Mutations in an antibody Fv modelled against a DUF2892 protein

The starting design was an antibody Fv with no reliably predicted position on its target, a DUF2892 domain-containing protein from Bacillota. All structures and binding outcomes here were computed, and none was tested experimentally.

Target sequence: MFSFPDTTKRVELNTDKYINEKIRKRTLKNIEYYTNKENEEIISRIKKLNKEWDIERLLEANAASAVILSTILGFKVNKKWFYISSIVGGFLLQHALQGWCPPVPIFRRLGVRTSSEIDYEKEILEKLLKAHGGY

Starting design: VH: EVKLVESGGDLVKPGGSLKLSCAASGFTFSKYLMSWVRQTPDKRLEWVATINHDGSGKYYPDSVKGRFTISRDNAKNTLYLQIDSLKSEDTAIYFCARALYLGVMDYWGQGTSVTVSS VL: DIVMTQSPATLSVTPGDRVSLSCRASQTIEFLLHWYQQKSHESPRLLIKFALFLASGIPSRFSGSGSGSDFTLSINSVEPEDVGVYYCQNSYDETLTFGGGTKLEIK

Here is the predicted structure of the unmutated complex.
Amino acid sequence: MFSFPDTTKRVELNTDKYINEKIRKRTLKNIEYYTNKENEEIISRIKKLNKEWDIERLLEANAASAVILSTILGFKVNKKWFYISSIVGGFLLQHALQGWCPPVPIFRRLGVRTSSEIDYEKEILEKLLKAHGGY
Amino acid sequence: EVKLVESGGDLVKPGGSLKLSCAASGFTFSKYLMSWVRQTPDKRLEWVATINHDGSGKYYPDSVKGRFTISRDNAKNTLYLQIDSLKSEDTAIYFCARALYLGVMDYWGQGTSVTVSS
Amino acid sequence: DIVMTQSPATLSVTPGDRVSLSCRASQTIEFLLHWYQQKSHESPRLLIKFALFLASGIPSRFSGSGSGSDFTLSINSVEPEDVGVYYCQNSYDETLTFGGGTKLEIK
């Protein structure tokens, strides 16, 4: 029986458990760093997290760039470049359905987080602000 | 070196009042949350109060809310705990602790003993 | 309130042994679990924060593991100075609760 993973879990379920644990530990270390910092520093971190590229945004930007370049090369150099556009489209569809495609393991090993993982850090940092100032 | 020294513990009667003090040194007092934690005679630890860095937020468990008041004087580097309407279950050693966000207490004082007895 | 249950209540070991102390929360507290050591006639001392991270000045023979509701403090090779009571503390819901403690003894 084949089923698609939950939207928020699909990348994590298809990442090596060791790499997921490294990302989780790094997230916890970031949070631990801010436990004795002033509100201004915590707010600044949250603003940086709002702009952090998640795995989806990175894949979309890279896939779109690859499609544009391979299409240009297909018209100007060799029609065989159009096969690369099709392959990239296939990888993107695979990612949309399963949360995995060949570039994902590389990005995850580089520490690229899902939106859920970024949001978890933001939620805890917001909890720190509430505890500090009674927010 | 972080140093926290509690004082003001005494033998008091039920219904009485007591004010504990904690003198802090070795760190910038005004940048940290401070907490009081008590250890009852059976060696159990119980958190009783936390105050944020500027004194605007004060937090208590329900068991002491309304009777305990935490305060601080950042100019004197001193933390206070006012205990009113003392009960026999308030008998404990009271520790002053420096707190980080998310409830971690990274440095503790030596404690001051409060005994409530008729 | 979140109840923190520590086991065993007392643990007697020989120096050099590897030991594990258990702490269980009545609900998930994620990683918001801290460990303290209290030696005889002393105040508590922070050992491990956020389940995993050694506090400043704590020997590397101490380590923490676990998340959610089940947590473990491990001492790789117990030394005689490690005698004392070990407490876990939750900070998940602002009602900071401590476990009942595990007393570590040397045979």
């Amino acid at each position: 029986m084949f089923s698609f993973p939950d939207t928020t879990k699909r990348v994590e379920l298809n990442t090596d458990k060791y790499i997921n644990e490294k990302i989780r530990k790094r997230t916890l270390k970031n949070i631990e760093y801010y436990t004795n910092k002033e509100n201004e520093e915590i707010i600044s971190r949250i603003k940086k997290l709002n702009k952090e590229w998640d795995i989806e945004r990175l894949l979309e930007a890279n896939a779109a760039s690859a499609v544009i370049l391979s299409t240009i090369l297909g018209f100007k150099v060799n029609k065989k470049w159009f096969y690369i556009s099709s392959i990239v489209g296939g990888f993107l569809l695979q990612h949309a359905l399963q949360g995995w495609c060949p570039p994902v393991p590389i990005f995850r090993r580089l520490g690229v987080r899902t939106s859920s993982e970024i949001d978890y850090e933001k939620e805890i940092l917001e909890k720190l602000l509430k505890a500090h100032g009674g927010y | 070196e972080v140093k926290l020294v509690e004082s003001g513990g005494d033998l008091v009667k039920p219904g009485g009042s007591l004010k504990l003090s904690c003198a802090a040194s070795g760190f910038t007092f005004s940048k940290y949350l401070m907490s009081w934690v008590r250890q009852t005679p059976d060696k159990r630890l119980e958190w009783v109060a936390t105050i944020n860095h500027d004194g605007s937020g004060k937090y208590y468990p329900d068991s002491v809310k309304g009777r305990f008041t935490i305060s601080r004087d950042n100019a004197k580097n001193t933390l206070y705990l006012q205990i009113d309407s003392l009960k026999s279950e308030d008998t404990a050693i009271y520790f002053c602790a420096r707190a980080l966000y998310l409830g971690v207490m990274d440095y503790w004082g030596q404690g001051t003993s409060v005994t409530v007895s008729s | 309130d979140i109840v923190m249950t520590q086991s065993p209540a007392t643990l007697s070991v020989t120096p050099g042994d590897r030991v594990s102390l258990s702490c269980r929360a009545s609900q998930t507290i994620e990683f918001l679990l801290h460990w303290y050591q209290q030696k005889s006639h002393e105040s508590p001392r922070l050992l491990i924060k956020f389940a995993l991270f050694l506090a400043s000045g704590i020997p590397s023979r101490f380590s923490g593991s676990g998340s959610g509701s089940d947590f473990t403090l491990s001492i790789n090779s117990v030394e005689p100075e490690d005698v004392g009571v070990y407490y876990c503390q939750n900070s998940y819901d602002e009602t900071l609760t401590f476990g009942g403690g595990t007393k570590l003894e040397i045979k």

Residues are numbered sequentially along each chain, not by an antibody scheme. Each variant was made from the running best, initially the starting design, and mutations were carried forward only where stated.

1. Light-chain F53->A with S91->G moved predicted binding downward. The mutations removed an aromatic ring from CDR-L2 and a small polar side chain from CDR-L3. Neither design could be placed with confidence, so contacts could not explain the decline.

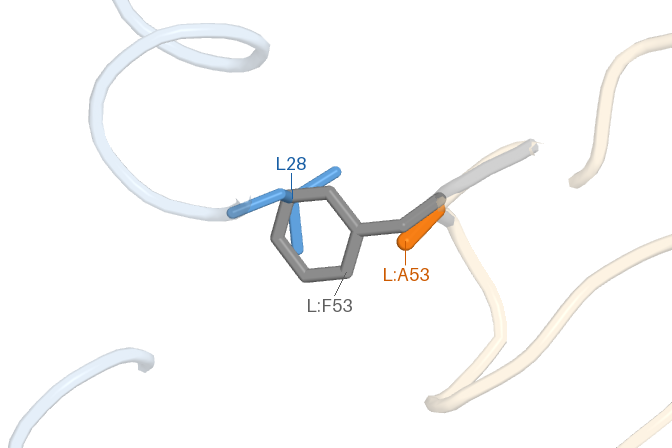
Light-chain F53->A near target L28, with the old binder overlaid on the new pose, the old side chain gray, the new one orange and target residues blue. Only one of the repeated predictions is pictured each time, with dashes for its possible hydrogen bonds; a bond that most other predictions lack is treated as absent in the text.

2. The variant with heavy-chain L100->Q and light-chain Y92->D was predicted to bind less tightly than the running best. CDR-H3 and CDR-L3 both became more polar, and the Fv's position remained uncertain.

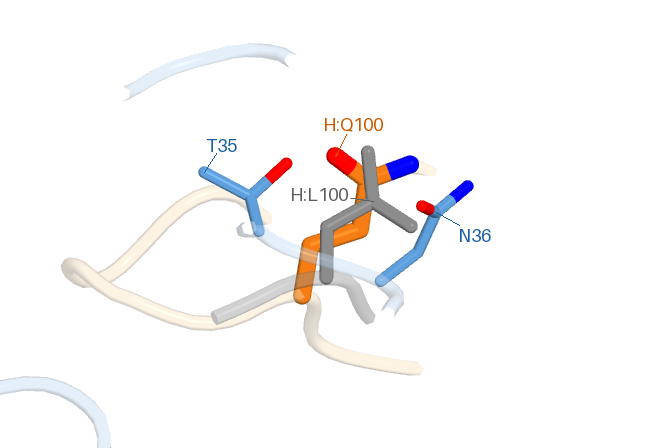
Heavy-chain L100->Q with target T35 and N36.

3. With heavy-chain Y101->E and light-chain L52->G, the Fv bound less strongly in the model than the running best. An acid replaced a ring in CDR-H3 and CDR-L2 lost a hydrophobic side chain, but no dependable interface emerged to interpret.

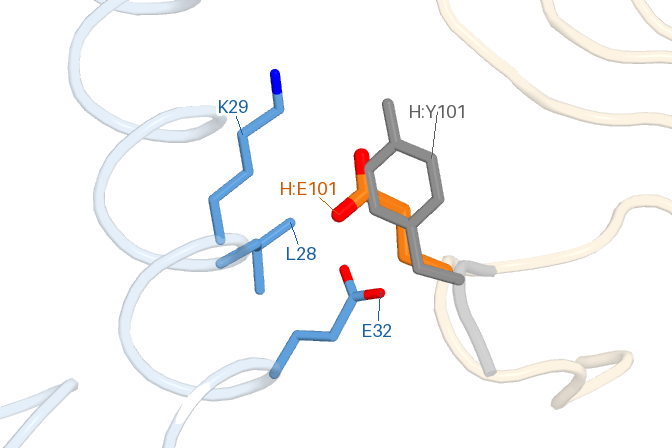
Heavy-chain Y101->E with target L28, K29 and E32, the old binder overlaid on the new pose.

4. The light-chain F50->Y variant showed reduced predicted binding. Adding a hydroxyl to this CDR-L2 ring left the placement unresolved and the cause of the loss unknown.

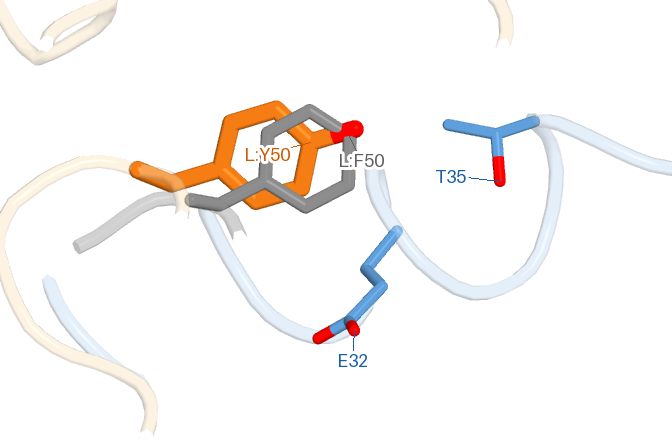
Light-chain F50->Y with target E32 and T35.

5. Against the running best, heavy-chain Y101->G with light-chain S91->V won by a wide margin on predicted binding, and both mutations were carried forward. The Fv now had a defined pose, in which heavy-chain G101 in CDR-H3 grazed target T35, L128 and H132, while light-chain V91 made no lasting target contact. Removing the bulky tyrosine may have let the loop approach the target helices, and valine may have helped shape CDR-L3. Neither mutation was tested alone.

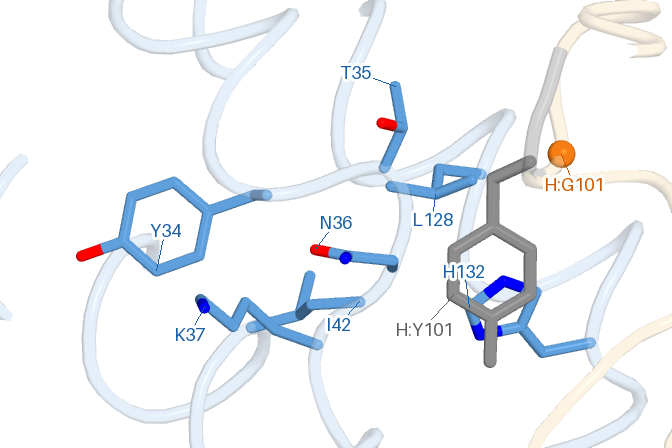
Heavy-chain Y101->G with target residues including T35, L128 and H132.

6. Heavy-chain L100->F with G101->N sent predicted binding sharply downward. Heavy-chain L100 had rested against target T35, with the neighbouring glycine just reaching the surface, and the defined pose was now lost. This stretch of CDR-H3 may have had little room for larger residues, or needed glycine's backbone freedom.

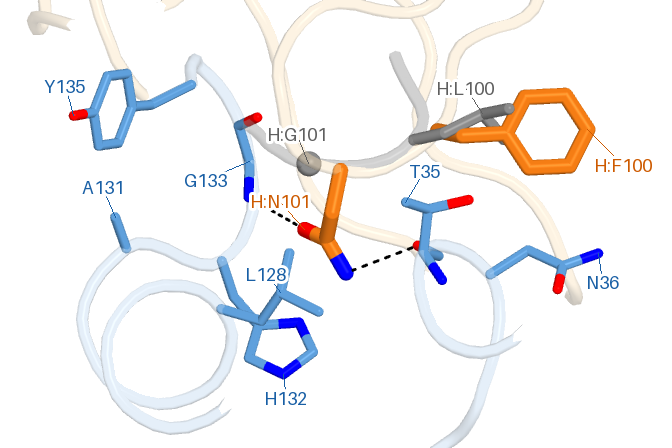
Heavy-chain L100->F and G101->N with target residues including T35, N36, L128 and H132.

7. Taken alone, heavy-chain Y59->H was expected to bind about as tightly as the running best. The CDR-H2 tyrosine had hydrogen-bonded to the backbone of target K130, whereas the shorter histidine held no consistent contact. That bond apparently contributed little.

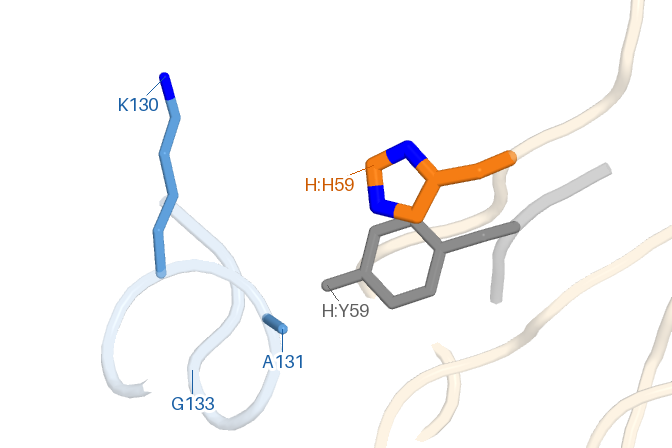
Heavy-chain Y59->H with target K130, A131 and G133.

8. With heavy-chain K31->N and light-chain F53->Y, modelled binding was weaker than in the running best. In CDR-H1, heavy-chain position 31 lost its marginal contact with target E38. The light-chain ring moved from target L28 and K29 to E32, and light-chain E30 lost its hydrogen bond to target Y120. Phenylalanine may have better suited the nonpolar surface of a leucine and a lysine stem, although the two mutations were not separated.

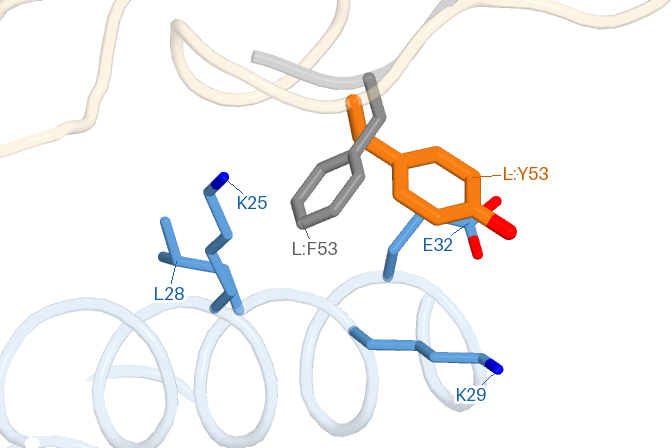
Light-chain F53->Y with target K25, L28, K29 and E32.

9. The variant with light-chain E30->I and L32->F showed greatly reduced predicted binding. In CDR-L1, E30 had packed against and hydrogen-bonded to target Y120, and L32 had lain against target I124. Afterwards the Fv could not be placed reliably. An isoleucine side chain cannot accept a hydrogen bond, which offered a plausible cause, but either mutation could have contributed.

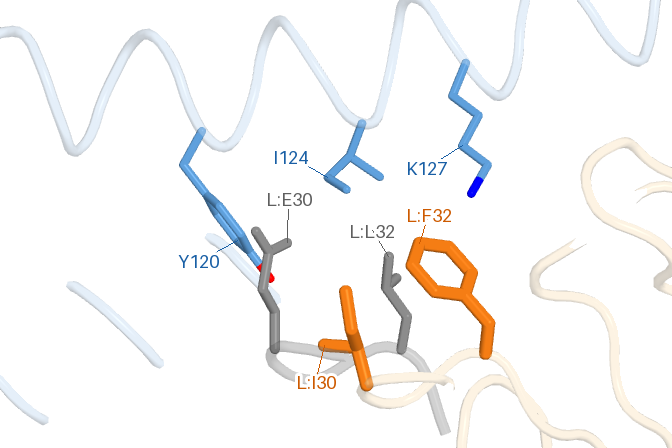
Light-chain E30->I and L32->F with target Y120, I124 and K127.

10. Against the running best, heavy-chain K31->P with Y59->I roughly tied on predicted binding. The faint contact with target E38 and the bond to the target K130 backbone both disappeared. Target H132 lost its hydrogen bond with heavy-chain N52 and its packing with heavy-chain H53, but gained a bond to the heavy-chain L100 backbone, which may have compensated.

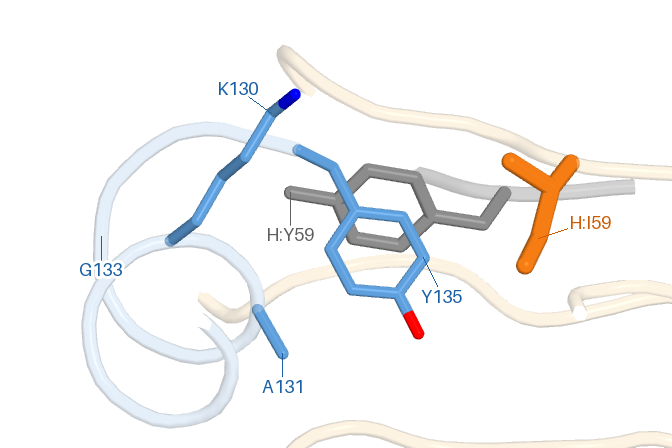
Heavy-chain Y59->I with target K130, A131, G133 and Y135.

11. For heavy-chain L100->N with light-chain E30->R, the direction of predicted binding was downward. Leucine had packed against target T35, whereas asparagine only brushed T35 and N36. Arginine stayed against target Y120 but traded the hydrogen bond there for a salt bridge with target E123. Light-chain F31 and L52 gained packing on target Y120 and L28, respectively, while heavy-chain N52 lost its bond to the target H132 backbone. The gains seemingly did not offset the losses.

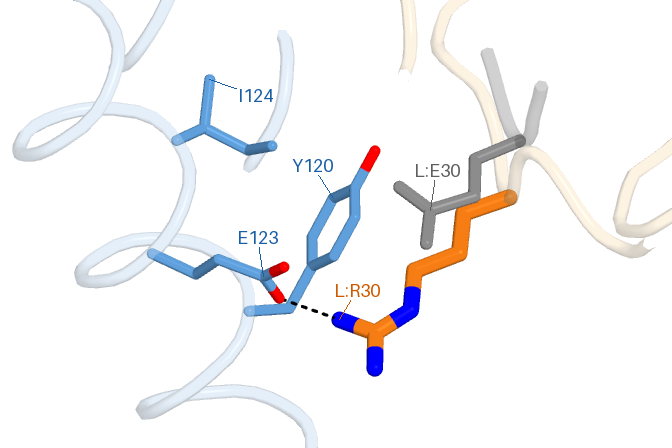
Light-chain E30->R with target Y120, E123 and I124.

12. On its own, heavy-chain L100->S was predicted to bind about as tightly as the running best. Serine kept the contact with target T35 and added N36, and heavy-chain G101 gained a hydrogen bond between its backbone and that of target T35. This polar patch apparently did not require a hydrophobic partner.

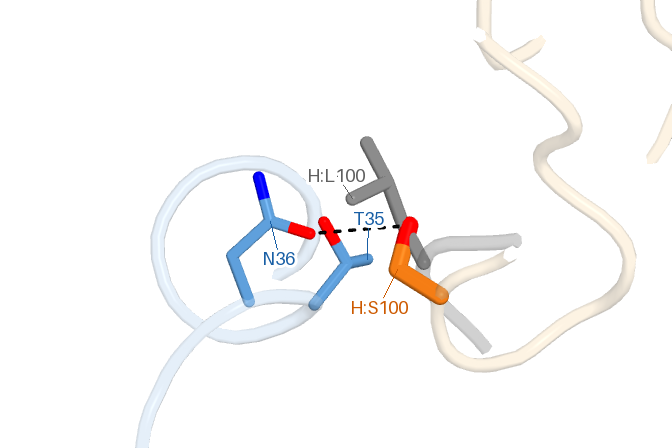
Heavy-chain L100->S with target T35 and N36.

13. With heavy-chain H53->R and light-chain L32->F, the Fv bound more strongly in the model than the running best, and both mutations were kept. In CDR-H2, histidine had simply packed against target H132, and arginine added hydrogen bonds to that residue, including a link between backbones. Light-chain F32 lay against target I124 as leucine had. Heavy-chain K31 now packed against target E38, and the heavy-chain L100 backbone bonded to target H132. Heavy-chain N52 lost its bond to that histidine, and heavy-chain L102 and light-chain Y92 lost contacts with target K127. The richer bonding around target H132 may have driven the gain, though it was not isolated. Tolerance of phenylalanine here also pointed to light-chain E30->I as the likelier problem in variant 9.

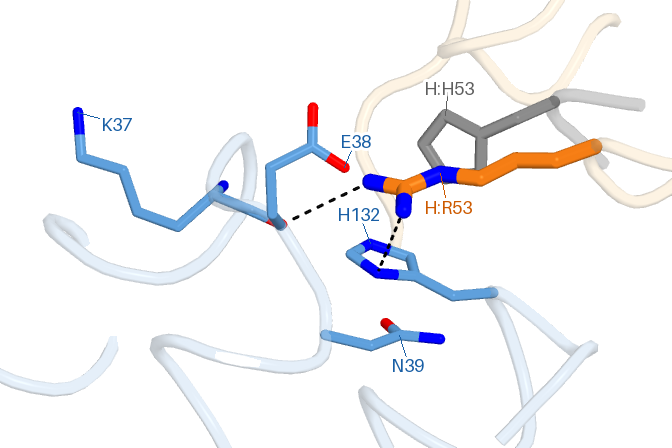
Heavy-chain H53->R with target K37, E38, N39 and H132.

14. Heavy-chain N52->K with L102->Y drove predicted binding steeply downward. Asparagine had skimmed target A131, H132 and G133, whereas lysine found no stable partner. Tyrosine kept leucine's contact with target L128, reached A131 and G134, and formed a backbone hydrogen bond with G134. The pose shifted, bringing heavy-chain W47, T50 and Y59 onto target Y135. Heavy-chain K31 lost its packing and salt bridge with target E38, and heavy-chain L33 left target A131. Contacts with the probably flexible C-terminal tail may have been a poor substitute.

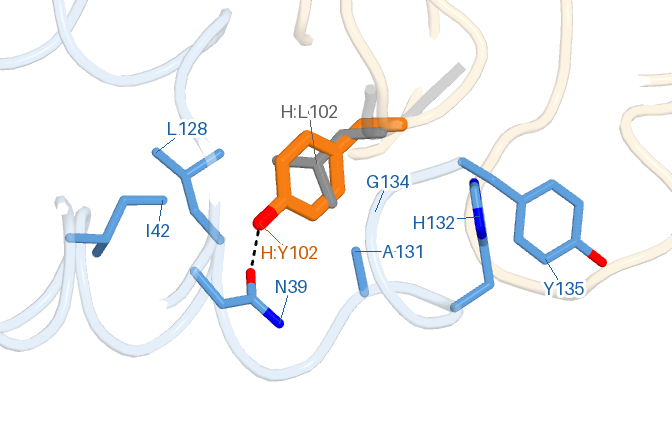
Heavy-chain L102->Y with target residues including L128, A131, G134 and Y135, the old binder overlaid on the new pose.

15. Taken alone, light-chain F31->E was expected to bind more tightly than the running best, and it was carried forward. Glutamate preserved the ring's packing against target R24 and L28 and added a salt bridge to R24. Light-chain E30 also paired with that arginine, and light-chain F53 gained contact with target K25. A more acidic CDR-L1 probably complemented this basic stretch of helix.

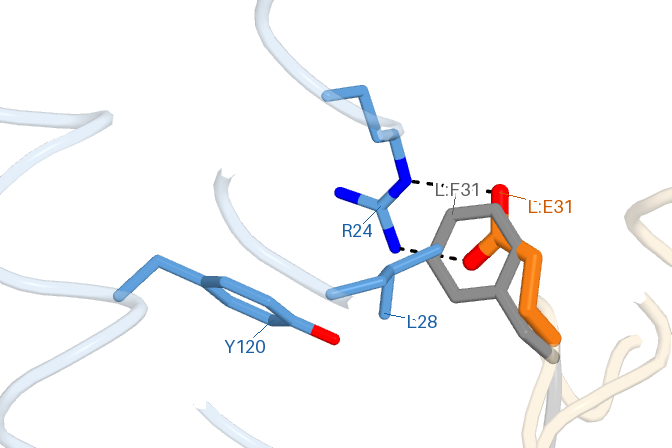
Light-chain F31->E with target R24, L28 and Y120.

16. The light-chain F32->Y variant showed essentially unchanged predicted binding. The ring left target I124 to pack against and hydrogen-bond to target Y120, apparently an even exchange.

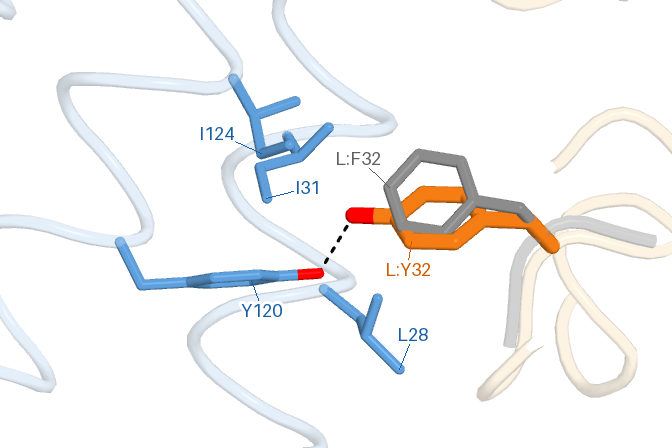
Light-chain F32->Y with target L28, I31, Y120 and I124.

The best design overall was variant 15, carrying heavy-chain H53->R and Y101->G and light-chain F31->E, L32->F and S91->V. Its predicted binding was far better than that of the starting design, although its interface was modelled with only moderate confidence.

Final design: VH: EVKLVESGGDLVKPGGSLKLSCAASGFTFSKYLMSWVRQTPDKRLEWVATINRDGSGKYYPDSVKGRFTISRDNAKNTLYLQIDSLKSEDTAIYFCARALGLGVMDYWGQGTSVTVSS VL: DIVMTQSPATLSVTPGDRVSLSCRASQTIEEFLHWYQQKSHESPRLLIKFALFLASGIPSRFSGSGSGSDFTLSINSVEPEDVGVYYCQNVYDETLTFGGGTKLEIK

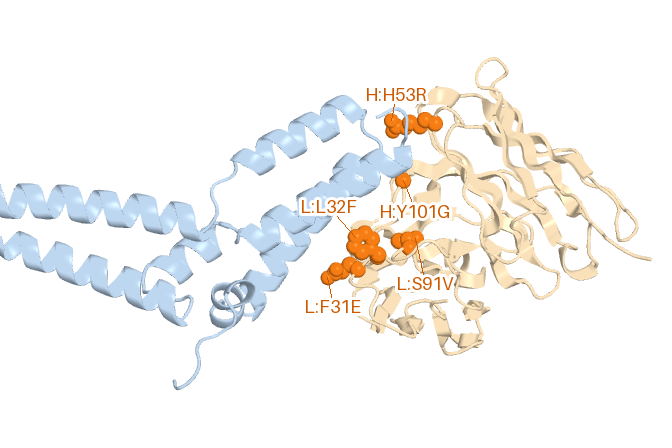
The final complex, with the target pale blue, the binder pale orange and the side chains that differ from the start as orange spheres.

For this target, the predictions favored a light chain combining complementary charges with aromatic packing. Acidic light-chain E30 and E31 paired with target R24, with E30 also bonding to target Y120, and light-chain framework K49 paired with target E32. Light-chain F50 and F53 covered the target helix between K25 and T35, F32 met target I124, and the Y92 backbone bonded to target K127. Tyrosine served about equally well at light-chain position 32.

In the heavy chain, the favored design had glycine at 101, a hydrogen-bonding arginine at 53 against target H132 and the K37 backbone, and leucines at 33 and 102 against the target's last helix. The glycine and arginine each arrived with a light-chain mutation, so their individual roles remained inferred. Heavy-chain K31 formed a salt bridge with target E38, although it and Y59 had tolerated earlier replacement, and position 100 accepted leucine or serine. On the evidence of paired mutations, the changes to avoid were added bulk at heavy-chain 100 to 102, lysine at heavy-chain 52, loss of the acid at light-chain 30 and replacement of light-chain F53.